# Nanobody mutations at an interface with pyrimidine/purine nucleoside phosphorylase

The target is pyrimidine/purine nucleoside phosphorylase from Pseudomonadota. Its site consists mainly of β-strands and adjoining loops, with aromatic side chains alongside serines and threonines.

Target sequence: MTEKALIEGVSVAKEANVYFGGKCVSHGITLADGSRKSVGVIMPATLTFTTGAPEVMEIVAGACSVRMGGEAEWRNFEAGQTFNVAGSSSFDIQVVGSPMHYVCHFG

Starting nanobody (VHH) sequence: QVQLVESGGGLVQVGGSLRLSCVVSGSIFSTFPIGWYRQAPGKRREMVADIMGDDSTDYAGSVKGRFTISRDNAKKTSYLQMNNVKPEDTGVYYCRLISFEGYWGQGTQVTVSS

Computed backbone of the complex, before any changes:
Amino acid sequence: MTEKALIEGVSVAKEANVYFGGKCVSHGITLADGSRKSVGVIMPATLTFTTGAPEVMEIVAGACSVRMGGEAEWRNFEAGQTFNVAGSSSFDIQVVGSPMHYVCHFG
Amino acid sequence: QVQLVESGGGLVQVGGSLRLSCVVSGSIFSTFPIGWYRQAPGKRREMVADIMGDDSTDYAGSVKGRFTISRDNAKKTSYLQMNNVKPEDTGVYYCRLISFEGYWGQGTQVTVSS
């Protein structure tokens, strides 16, 4: 049995967030405590995202490689792993072959 | 706080040119990915052009060859050069900082007249 595959008891924004012509798509959710996250998919591509506030990216399925803004090194992540992005920063994320599924935790 | 402000919209004749600007204020990374979108009356907001951190670009098919996106990192400004405009280019143009938090400008109206 996997860890909990569901986030329960949430409000889901019906309109999706669409990035880079559909290469990344997510829905915002609001938990019972008022905290916000998004649940999304990145199709095979190399994309860049920037941050205002810090974020934690939880990889749910698939895999990706990530390079933080200003750094040369790519790091690999797969299901069950997370990576942190500082506020006022950026990251490049590469997905190859199969879609990668994630939860973005804000704060 | 990150804020985006578009400017440069207005009335332009068919076949003419117009340059839109989007200034980003607040603390952001120097090679920020940014996009331009547009919304015609009664239609959904749709992508026009994106520029990524590495300066690679992508365009909607309807504007390819006519519009050019650029970014001046030092001024935290993106430009959308609109050439050979057509009536179907009429709409409100928005800039967007490409982030999961969702930062958008207020929009600037472009109206193409014959």

All structures and binding outcomes here are computed rather than measured. Numbering is sequential along each chain, not by an antibody scheme, and mutations always belong to the binder.

## 1. P33A

Binder P33, in CDR1, rests against target T48, F49 and T50. Where P33A is made, predicted affinity climbs. A33 keeps the T48 contact and forms a backbone hydrogen bond to target T50, probably because alanine supplies the amide hydrogen that proline lacks. This candidate becomes the baseline.

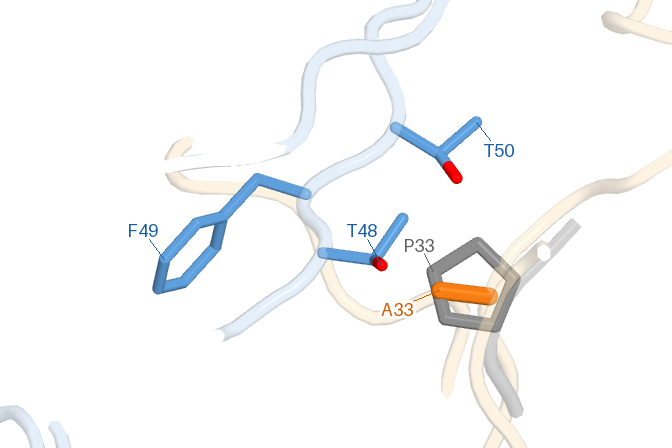
P33A beside target T48, F49 and T50, with the old side chain gray, the new one orange and target residues blue. The close-ups each come from a single predicted structure, whose polar contacts are dashed; only those that persist from model to model count as bonds in the text.

## 2. S27Y, I28F, E101D

In CDR1, S27 hydrogen-bonds to target S88 and I28 touches T50; in CDR3, E101 meets target G52, A53 and F106. Should these mutations be adopted, the target is expected to be held far more weakly. Y27 spreads over target S88–S90 but loses the S88 hydrogen bonds, F28 leaves T50, and the shorter D101 packs less extensively. Any of these losses may contribute.

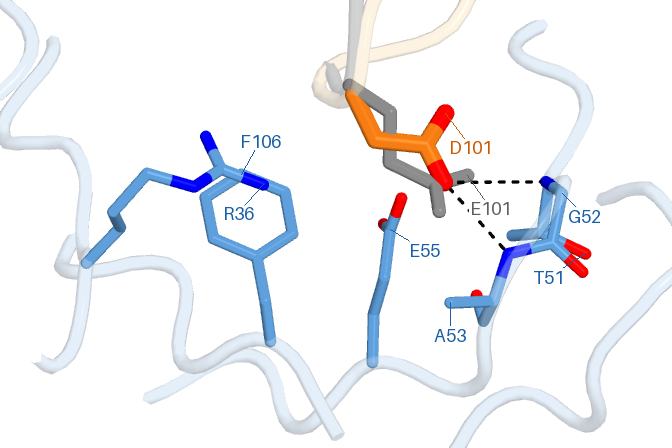
E101D with target G52, A53, E55 and F106.

## 3. I28V, G53S, I98M

Binder I28 touches target T50, G53 in CDR2 grazes T48, and I98 in CDR3 lies against F20 and F49. The resulting candidate is a tighter predicted binder than the baseline and replaces it. V28 only brushes target T50, S53 hydrogen-bonds to T48 and D92, and M98 exchanges F49 for Y19. This comparison alone cannot apportion the gain.

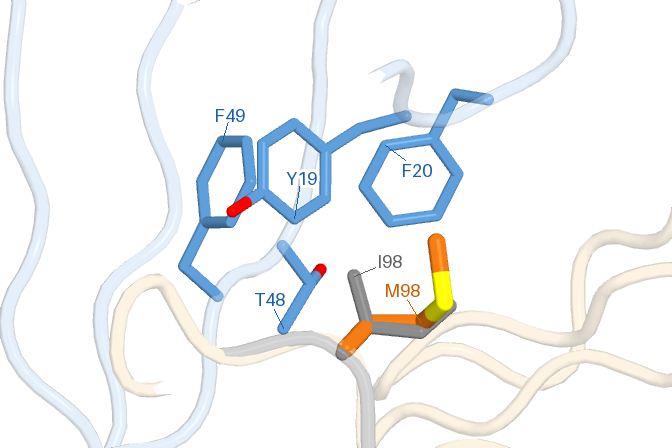
I98M with target Y19, F20, T48 and F49.

## 4. M98I

Binder M98 lies against target Y19 and F20. Reverting it to isoleucine leaves the modelled hold much looser. I98 keeps the backbone hydrogen bond to target T50 but trades Y19 for F49, suggesting that flexible, unbranched methionine fits the Y19–F20 pair better.

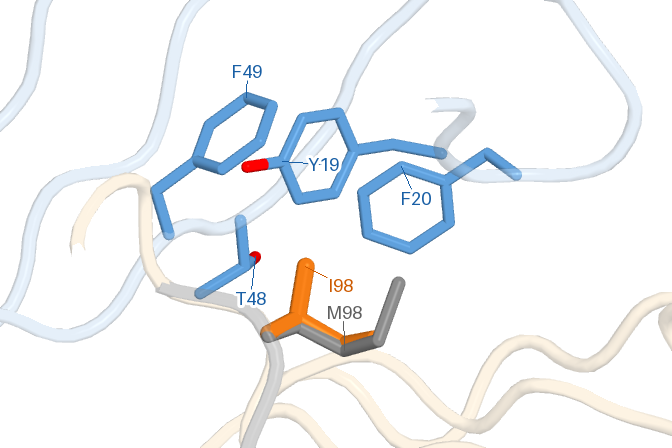
M98I with target Y19, F20, T48 and F49.

## 5. L97S, M98W

In CDR3, L97 contacts target T50 and M98 contacts Y19 and F20. The pair is predicted to leave the nanobody binding far less tightly. No reliable pose emerges, so lost leucine packing and crowding by tryptophan are only possible explanations.

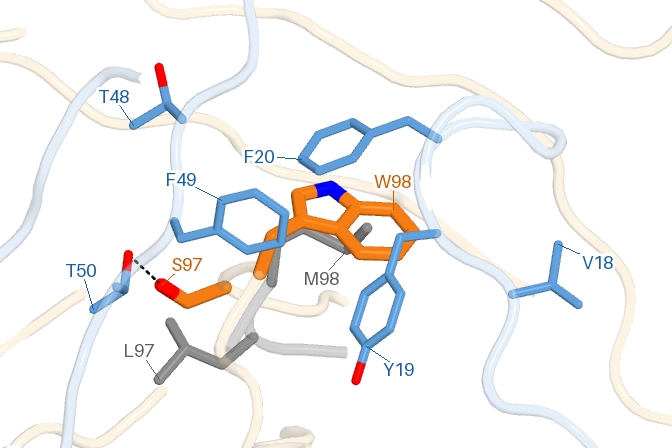
M98W and L97S with target Y19, F20, F49 and T50.

## 6. F32N, M52K, R96Y

Binder F32 grazes target T50, M52 touches F20, L47 and T48, and R96 bonds to the V18 backbone while leaning on Y19. With these mutations, computed affinity falls steeply. The binder cannot be placed with confidence; a charge on a largely nonpolar patch or loss of the arginine bond could be responsible.

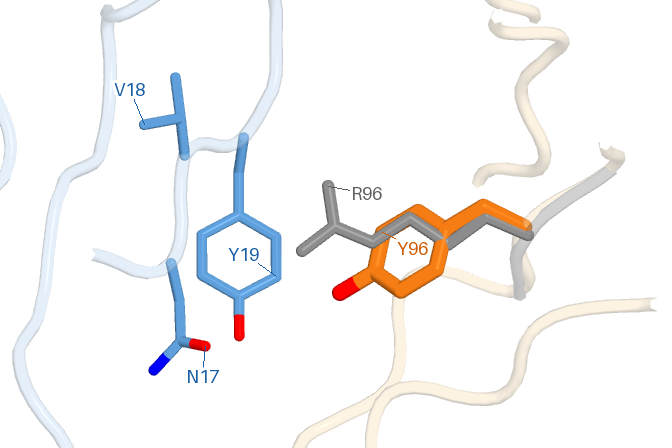
R96Y, laid onto the earlier design's pose, with target N17, V18 and Y19.

## 7. F32M

Binder F32, in CDR1, makes only marginal contact with target T50. Should F32M be adopted, the target is predicted to be held about equally tightly. M32 is just as peripheral, which may explain the tolerance. The baseline keeps F32.

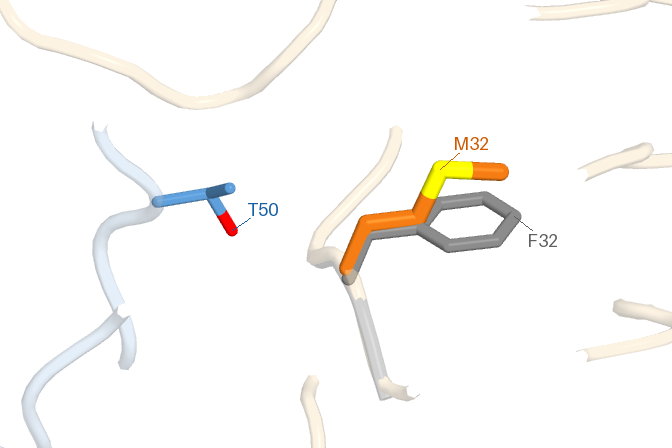
F32M with target T50.

## 8. F32Y, D50T, L97M

Binder F32 grazes target T50, which L97 also contacts, while D50 in CDR2 rests on target F20. This combination gives a much looser predicted binder than the baseline. Y32 and M97 both meet target T50, but the new threonine scarcely reaches F20 and binder A33 loses its backbone hydrogen bond. These losses plausibly outweigh the added packing.

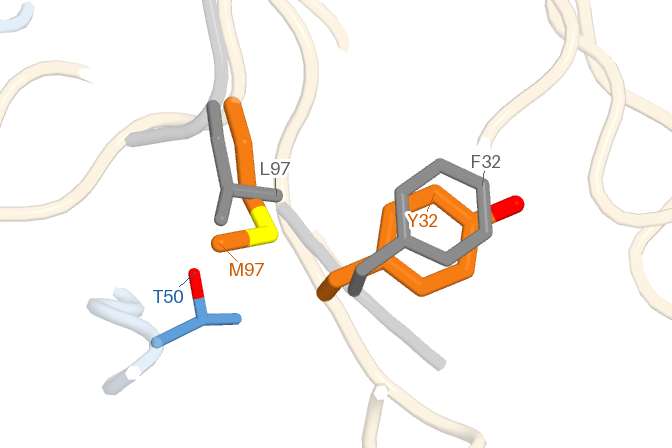
L97M and F32Y with target T50.

## 9. F29I

Binder F29, in CDR1, covers target G69, S89 and S90. F29I leaves the modelled hold about as it was. I29 gives up target G69 but retains both serines, so a smaller hydrophobic group appears sufficient. The baseline keeps F29.

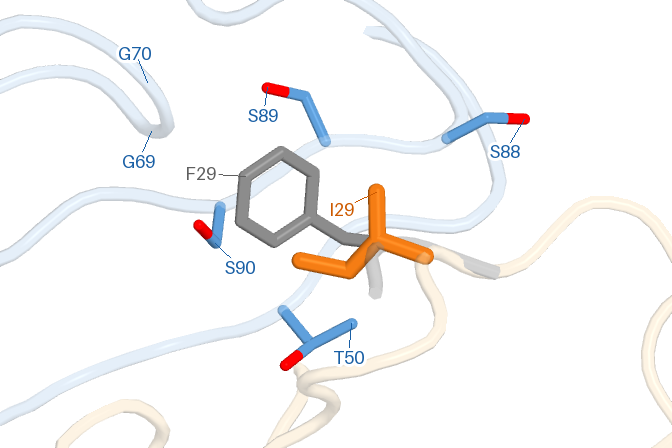
F29I with target G69, S89 and S90.

## 10. F29L, R96E, Y103R

Binder F29 covers target G69, S89 and S90, R96 engages V18 and Y19, and Y103 in CDR3 touches G52. These mutations are expected to leave binding far weaker. The pose is uncertain, although glutamate's inability to donate arginine's hydrogen bond is one possible cause.

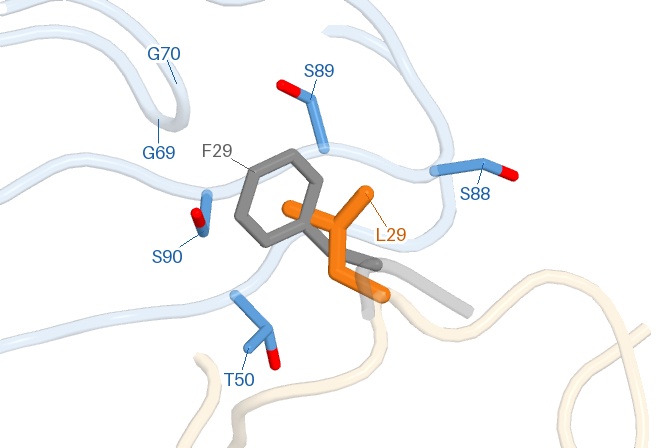
F29L with target G69, S89 and S90.

## 11. A33V, F100M

Binder A33 meets target T48 and T50, while F100 in CDR3 nestles among target Y19, C24, F49, E55, M57, Y102, C104 and F106. Where both mutations are made, predicted affinity drops sharply. V33 adds contact with target F20; M100 stops packing against C24 and Y19, though its backbone bonds to the latter. The pocket may prefer a ring, but valine could also be at fault.

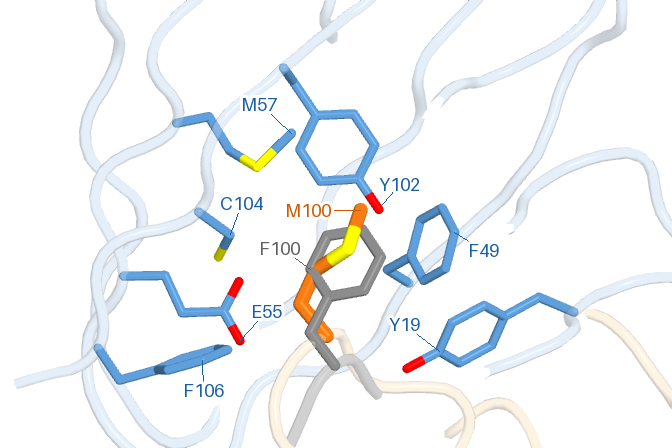
F100M with target Y19, F49, M57, Y102 and F106.

## 12. R96F, M98S, F100Y

All three original CDR3 residues touch target Y19, with F100 occupying the pocket. Should these mutations be adopted, the target is expected to be held much more weakly. No dependable pose results. Losing arginine's bond, losing methionine's packing or burying a tyrosine hydroxyl might each be costly.

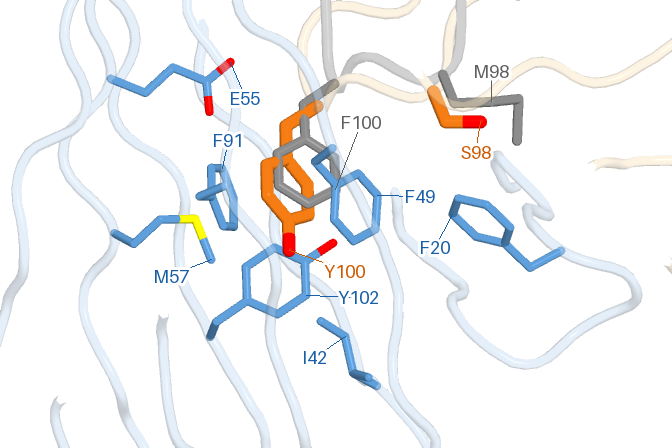
F100Y and M98S with target F20, F49, E55, M57 and Y102.

## 13. T31A, D54S

Neither T31 in CDR1 nor D54 in CDR2 contacts the target consistently. The resulting candidate is a tighter predicted binder and becomes the baseline. The new residues also lack steady contacts. Binder S99 gains a backbone hydrogen bond to target Y19, and S53 loses its bonds to T48 and D92. The same shifts accompany the neutral F32M, so the contacts do not explain the gain.

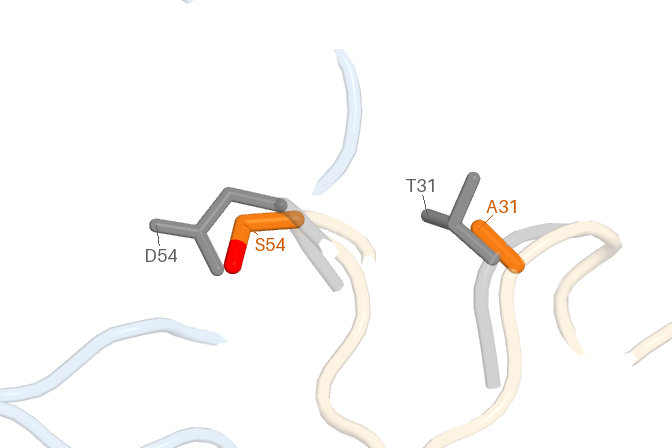
T31A and D54S, with no target residue close enough to be drawn.

## 14. D50V, S53Y, F100Y

Binder D50 rests on target F20, S53 meets T48 and S90, and F100 fills the pocket. These mutations leave the computed hold far looser. The binding geometry is unresolved, but either tyrosine could be too large for its space.

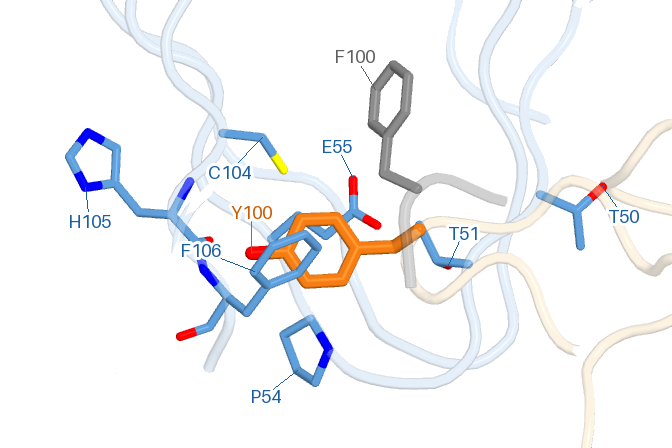
F100Y, laid onto the earlier design's pose, with target E55, C104 and F106.

## 15. S27F, R96L

Binder S27 hydrogen-bonds to target S88, and R96 to the backbone of target V18. The pair is predicted to leave the nanobody binding much less tightly. No pose is trustworthy, though neither new side chain can hydrogen-bond, which may matter.

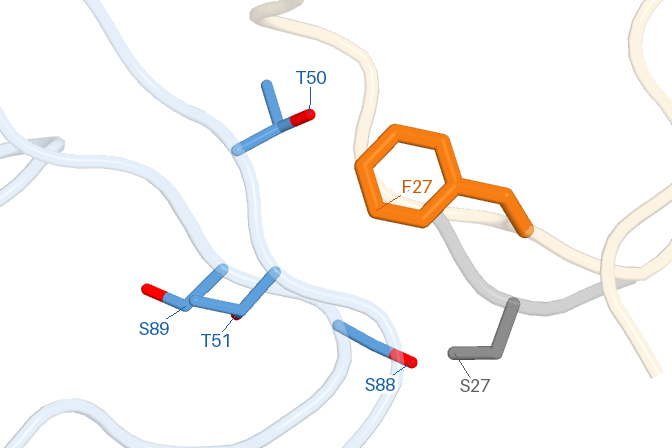
S27F with target T50, T51, S88 and S89.

## 16. S27A, F29L, A33V

In CDR1, S27 bonds to target S88, F29 covers G69, S89 and S90, and A33 meets T48 and T50. With these mutations, modelled affinity falls steeply. A27 loses the bonds to target S88, L29 shifts onto that serine, and V33 adds contact with F20. Weaker anchoring of CDR1 is a plausible cause, with no single mutation isolated.

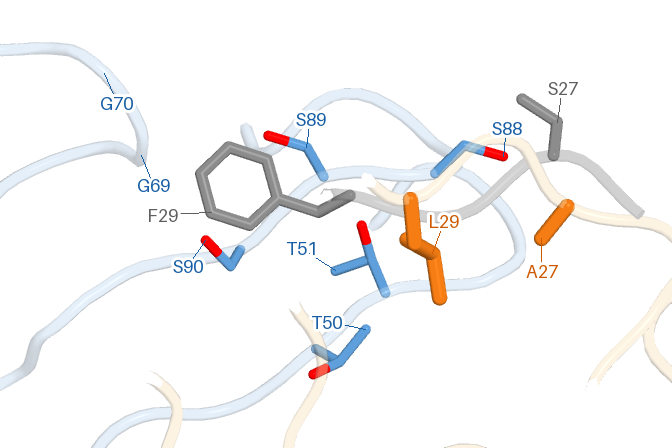
F29L and S27A with target G69, S88, S89 and S90.

## What the predictions favor

The best design is candidate 13, which carries I28V, T31A, P33A, G53S, D54S and I98M and is predicted to bind far better than the starting nanobody.

Final sequence: QVQLVESGGGLVQVGGSLRLSCVVSGSVFSAFAIGWYRQAPGKRREMVADIMSSDSTDYAGSVKGRFTISRDNAKKTSYLQMNNVKPEDTGVYYCRLMSFEGYWGQGTQVTVSS

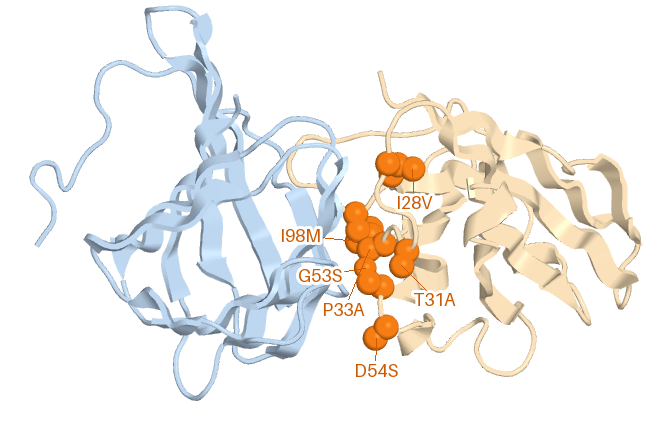
The final complex, with the target pale blue, the binder pale orange and side chains that differ from the start as orange spheres.

The predictions most directly favor alanine over proline at binder position 33, freeing the backbone to bond with target T50, and methionine over isoleucine at 98, against target Y19 and F20.

Combined mutations give less direct support for keeping binder F100 in the aromatic-rich pocket, S27 and R96 as hydrogen-bonding anchors, D50 and M52 against target F20, and L97 against target T50. Binder positions 29 and 32 tolerate isoleucine and methionine, respectively.

The predictions disfavor combinations that remove those anchors, enlarge A33 to valine, put tryptophan or serine at 98, or replace F100, even with tyrosine. Added contacts alone do not reliably improve predicted binding.